# Nanobody design against an Actinocorallia addiction module component

The starting design is a 113-residue nanobody (VHH) with no reliably predicted way of sitting on its target, an addiction module component from Actinocorallia. All structures and binding outcomes here are computed, and none comes from an experiment.

Target sequence, possibly one domain of the protein: MYVIRLANGRLRVPYSELTENEEIVQAYREIGPEDEEYSSLMAEAVSEEELVRIKDRWRRDDAALRASFEAWKASSQED

Starting binder sequence: DVQLVESGGGLVQPGGSLRLSCAASESLANLGGLAWYRQGPGEQRELVAVIMYEGSTDYADSVKGRFTISRDNAKNMVYLLMSNLRPEDTAVYYCNRNENHPWGQGTQVTVSS

Residues are numbered sequentially along each chain, not by an antibody scheme.

## CDR1, CDR2 and the target helix

The first variant combines A29F in CDR1 with M52Y in CDR2 and, compared with the start, is predicted to enhance affinity. The binder now takes a defined position. Its F29 rests against target Y2, V46 and I54 and makes a backbone hydrogen bond to target W58, while its Y52 lies along the target helix at D62, L65 and R66. The rings plausibly supply broad packing surfaces at two separate spots, though neither can be credited alone. Both mutations are carried forward.

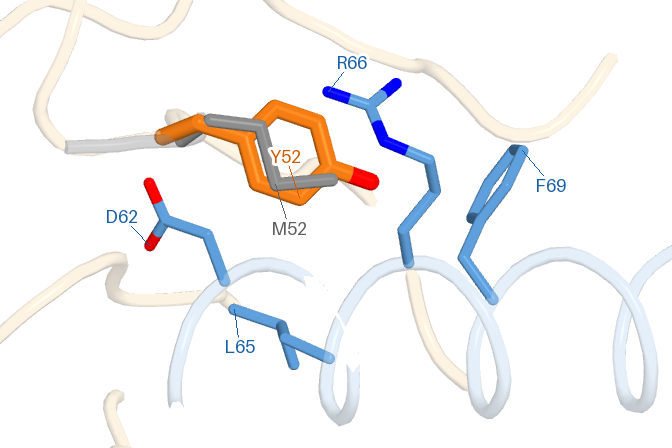
M52Y beside target D62, L65, R66 and F69, with the old side chain gray, the new one orange and target residues blue. These views use one predicted model apiece and draw its polar contacts as dashes; the text goes by what most predictions agree on, which may be fewer bonds.

F29D with N30T makes predicted binding much weaker. In the best design so far, binder F29 covers a largely hydrophobic patch and N30 hydrogen-bonds to target R57. The variant cannot be placed reliably. A charged aspartate is probably a poor partner for that patch, although the threonine may also contribute.

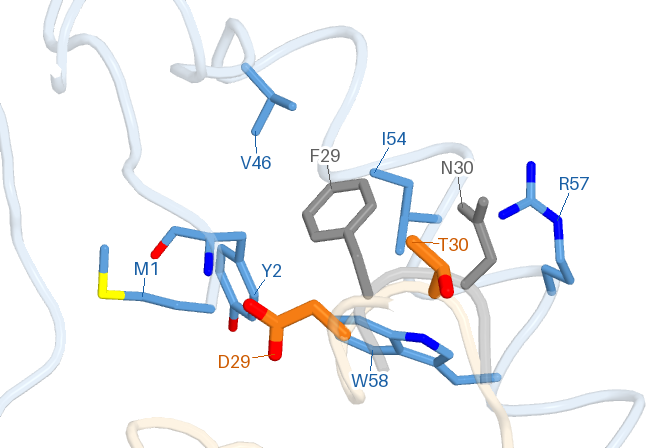
F29D and N30T laid onto the earlier design's pose, with target M1, Y2, V46, I54, R57 and W58.

As a result of L31M and G32F, modelled affinity drops. Beforehand, binder L31 makes a backbone hydrogen bond to target W58, and G32 just grazes target W58 and D62. Afterwards no clear binding mode emerges. A phenyl ring may not fit where glycine sits, or the loop may need glycine's backbone freedom.

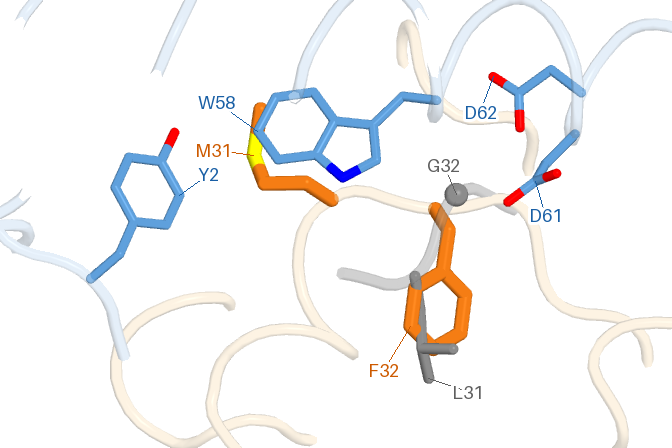
L31M and G32F overlaid on the earlier pose, with target Y2, W58, D61 and D62.

Under Y52D and the CDR3 mutation N98S, binding is predicted to be worse, and the binder's position becomes uncertain. Binder N98 has no consistent target contact, so suspicion falls on the loss of Y52, which packs against target D62, L65 and R66. Aspartate would cover less of this surface and bring a negative charge near D62.

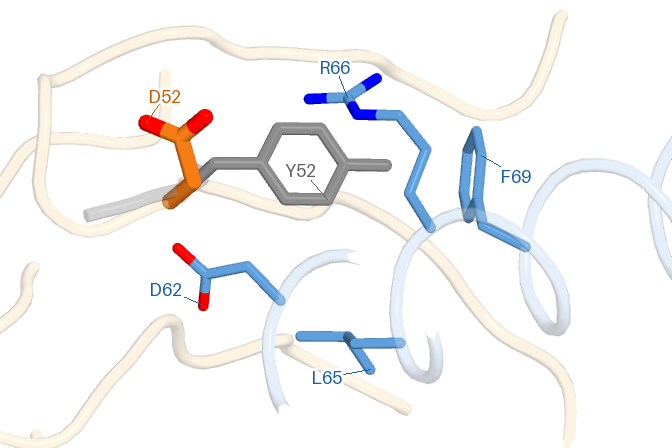
Y52D with target D62, L65, R66 and F69.

Grafting N30S and L31I onto the best design so far leaves its predicted grip about the same. Binder S30 only brushes target Y2 and R57, giving up the hydrogen bond to R57, while I31 keeps the backbone bond to target W58. In the framework, binder A74 gains a hydrogen bond to target Q26 and binder N76 loses one to target M1. These changes may roughly cancel, and the pair is not kept.

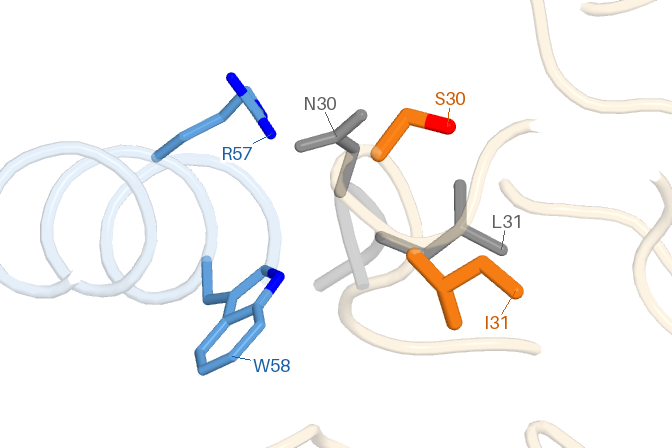
N30S and L31I with target R57 and W58.

## CDR2 and the surface around target R66

Y52E with E54H, compared with the best design so far, is predicted to reduce affinity, and the variant has no settled position. Binder E54 has mixed surroundings, forming a salt bridge with target R66 but lying near the like-charged target D62. Histidine would ease that repulsion at the cost of the bridge, while glutamate at 52 would put an acid near D62 in place of a packed ring.

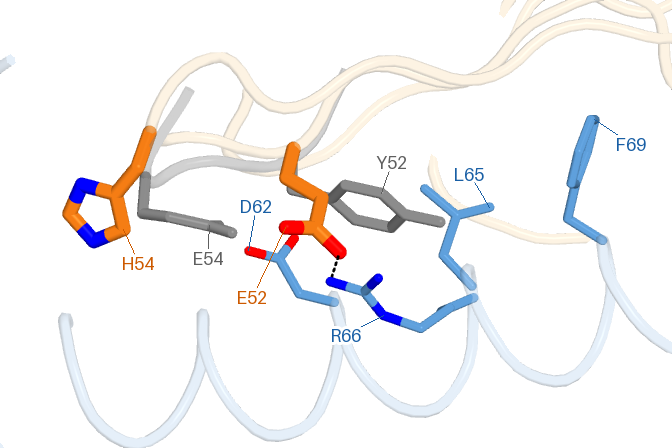
Y52E and E54H with target D62, L65, R66 and F69.

N30Y together with Y52E makes computed binding weaker, again without a dependable placement. The mutations replace both the binder asparagine that bonds to target R57 and the tyrosine lying on the helix. Three variants with an acid at 52 have now fallen short, which suggests a preference for the ring, although each carries a second mutation.

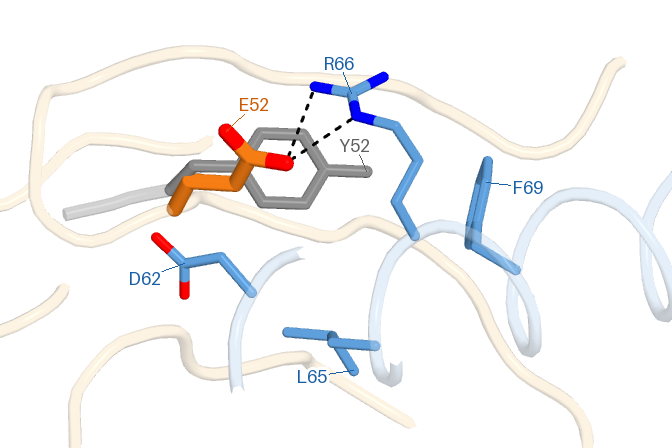
Y52E with target D62, L65, R66 and F69.

With D58Y and E99T, predicted affinity falls and the complex is poorly defined. Binder D58 forms a salt bridge with target R66 and lies against F69, albeit near the acidic target E70. Binder E99, in CDR3, only skims target S68. Losing the salt bridge or crowding F69 with tyrosine seems the likelier cause.

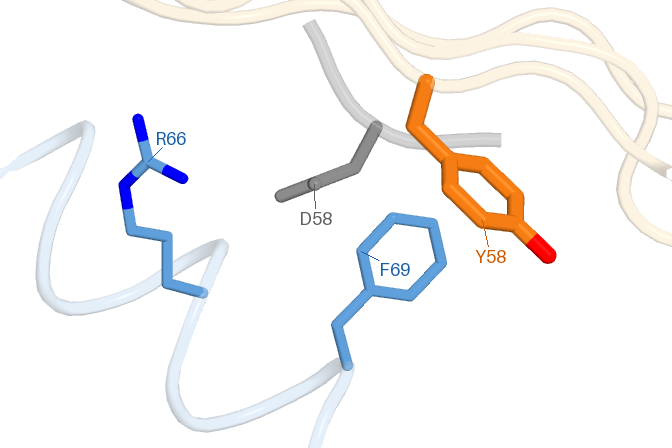
D58Y with target R66 and F69.

## The target's N-terminus and the neighbouring helix

Under L31Q and Y53M, predicted binding is much better. Binder Q31 lightly touches target R57, W58 and D61, in place of leucine's backbone bond to W58. Binder M53 does what the tyrosine did, packing against target W58 and making a backbone hydrogen bond to D62.

Elsewhere, binder F29 and N30 gain packing against target M1, and binder E26 approaches the like-charged target E44. Binder S27 and G33 lose hydrogen bonds to target M1 and D62, respectively. CDR1 may be settling more snugly on the N-terminus, but the contacts do not clearly explain so large a gain. Both mutations are carried forward.

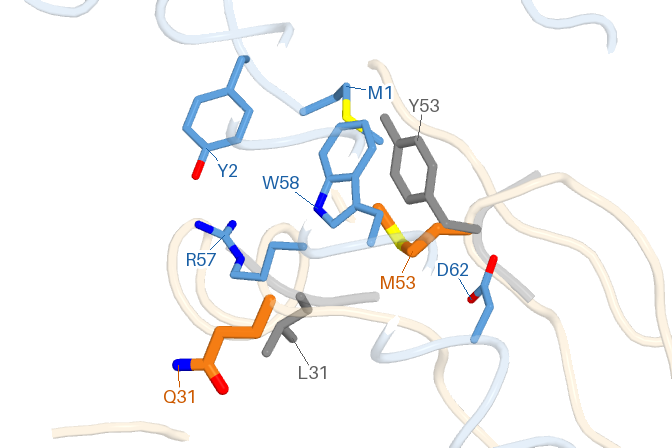
L31Q and Y53M with target M1, Y2, R57, W58 and D62.

Adding N30S and S56L to this design greatly loosens its modelled grip. Binder N30 now hydrogen-bonds to the backbone of target M1, packs against M1 and Y2, and makes backbone bonds to R57 and W58. Serine keeps only the Y2 and W58 contacts. Leucine at 56 lacks the hydroxyl of S56 and loses its hydrogen bond to target R66, and the salt bridge from binder E54 to R66 also goes. Both sites probably contribute.

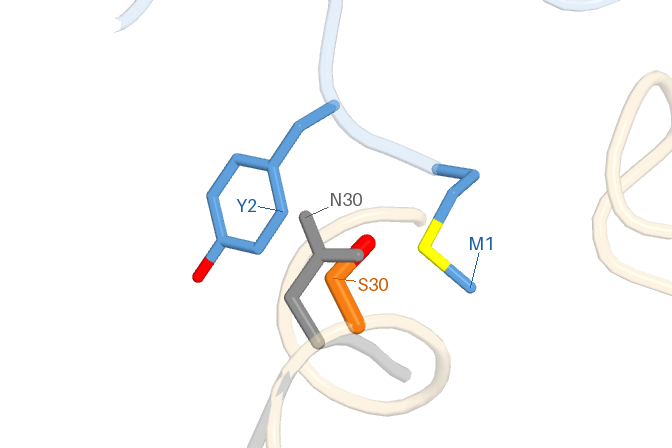
N30S with target M1 and Y2.

G32E with D58E makes predicted binding much weaker, leaving no trustworthy pose. Binder G32 sits just within reach of target D61, so glutamate would add bulk and like charge there. D58E preserves charge, but its extra methylene could misalign the salt bridge with target R66 or push the acid toward target E70.

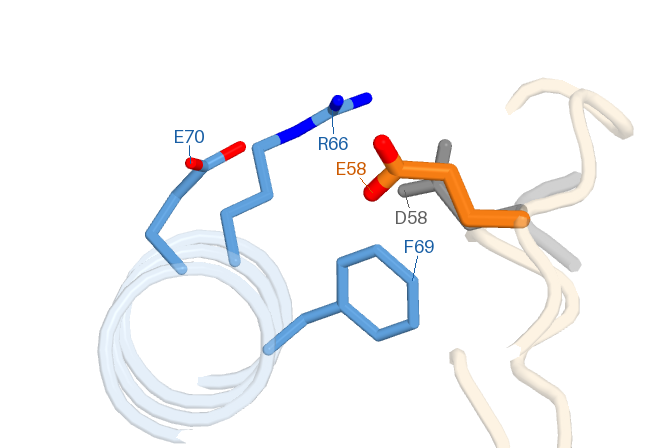
D58E with target R66, F69 and E70.

As a result of N30S and Q31I, much of the computed affinity is lost. Neither new residue holds a steady contact, so the network around binder N30 disappears along with the light contacts of Q31. Binder D58 also loses its bridge to target R66. New packing of binder F29 on target Y2 and W58, and relief of two like-charge pairings, apparently cannot compensate. The S30 and I31 pair is roughly neutral in the earlier background, perhaps because N30 does less there.

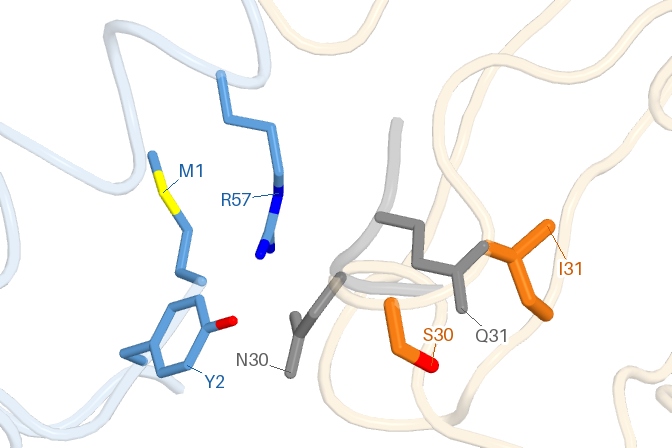
N30S and Q31I with target M1, Y2 and R57.

## The helix face from target K55 to R66

Under G33M and R97K, binding is expected to be much worse, and the binder has no clear resting place. Both original residues engage target D61, G33 through a backbone hydrogen bond and R97, in CDR3, through a salt bridge. Methionine may block that close approach, and lysine keeps the charge but may miss arginine's reach and bonding geometry.

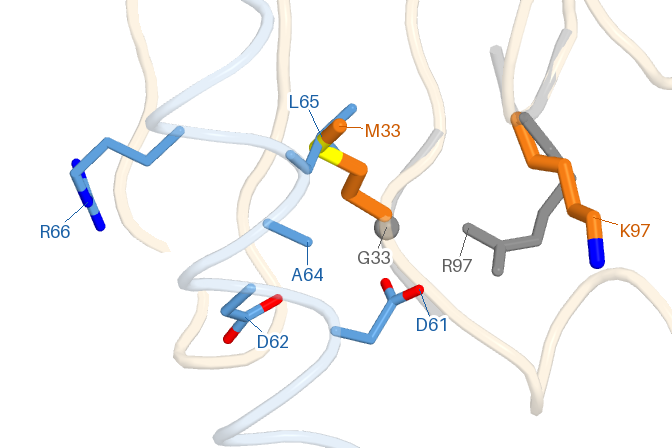
G33M and R97K superposed on the earlier pose, with target D61, D62, A64, L65 and R66.

Grafting E54F and Y59I onto the best design so far improves its predicted grip. Binder position 54 gives up a salt bridge with target R66 and a backbone bond to D62, but also sheds its repulsion with D62. The new ring packs against target K55, W58 and R59, where the indole and the long aliphatic stems offer nonpolar surface. Binder I59, like the tyrosine before it, hardly reaches target F69, and binder N73 loses a backbone bond to target M1. F54 is the likelier source of the gain, though it is not tested alone. Both mutations are carried forward.

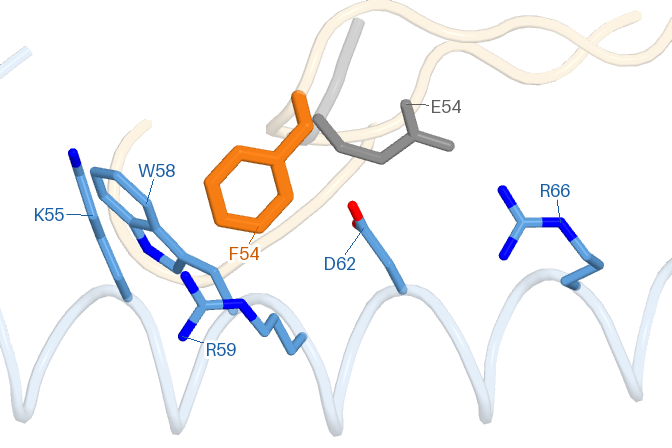
E54F with target K55, W58, R59, D62 and R66.

G33W with F54K makes modelled binding much weaker, and no reliable complex forms. Binder G33 lies at the edge of contact with target D61, D62 and L65, probably leaving too little room for tryptophan. Lysine at 54 would replace ring packing with a positive charge beside target K55 and R59.

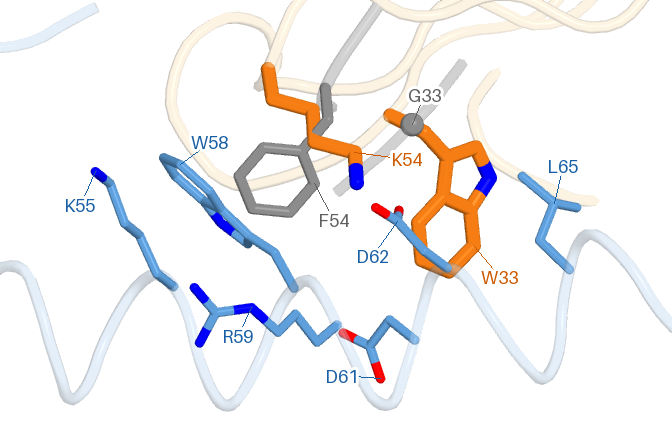
G33W and F54K with target K55, W58, R59, D61, D62 and L65.

N30S with Y52E, compared with the best design so far, is predicted to reduce affinity. Binder S30 keeps contact with target Y2 and W58 but loses M1 and R57. Binder E52 gains a salt bridge with target R66, yet leaves L65 and presses against the like-charged D62, while binder S56 loses its bond to R66. New contacts from binder E26 and M53 to target M1, and from binder F54 to target D62, seem too little to make up the difference.

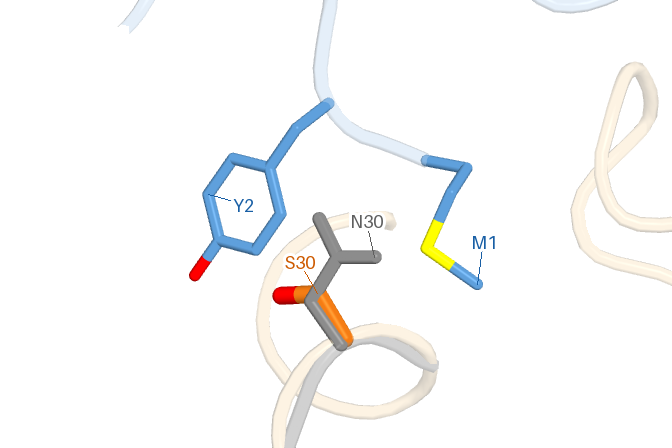
N30S beside target M1 and Y2.

## The whole interface

The best design overall carries A29F, L31Q, M52Y, Y53M, E54F and Y59I, and is predicted to bind far better than the start.

Its sequence: DVQLVESGGGLVQPGGSLRLSCAASESLFNQGGLAWYRQGPGEQRELVAVIYMFGSTDIADSVKGRFTISRDNAKNMVYLLMSNLRPEDTAVYYCNRNENHPWGQGTQVTVSS

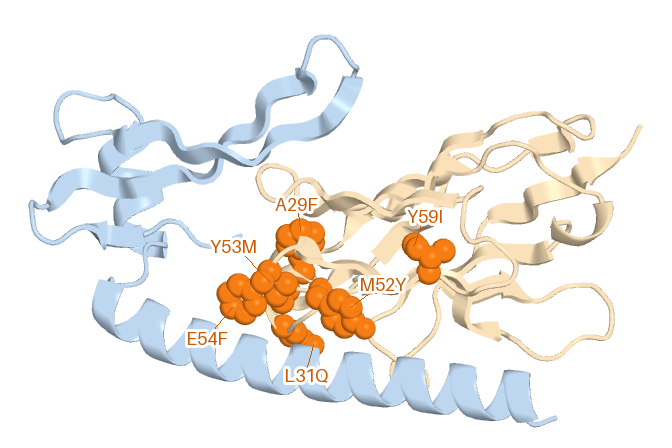
The whole final complex, with the target pale blue, the binder pale orange and side chains that differ from the start as orange spheres.

The predictions favor large, uncharged side chains along the target helix: binder Y52 against target D62, L65 and R66, M53 against W58, and F54 against K55, W58 and R59. At the target's N-terminus they favor an aromatic residue at binder position 29 and a hydrogen-bonding asparagine at 30, with glutamine alongside at 31. Polar support comes from binder S56 bonding to target R66 and binder R97 pairing with target D61, while a short aspartate at binder 58 lies against target F69.

Untested positions extend the interface. Binder E46, L47, V50 and A60 cover the patch formed by target L65, F69 and W72, and binder R71 to A74 and Y79 meet the target's strands.

The predictions disfavor acids at binder 29 and 52, lysine at 54, larger residues in place of G32 and G33, and even conservative swaps such as D58E, R97K or, once N30 engages target M1, N30S. Every variant changes two residues, so each single-position preference remains an inference.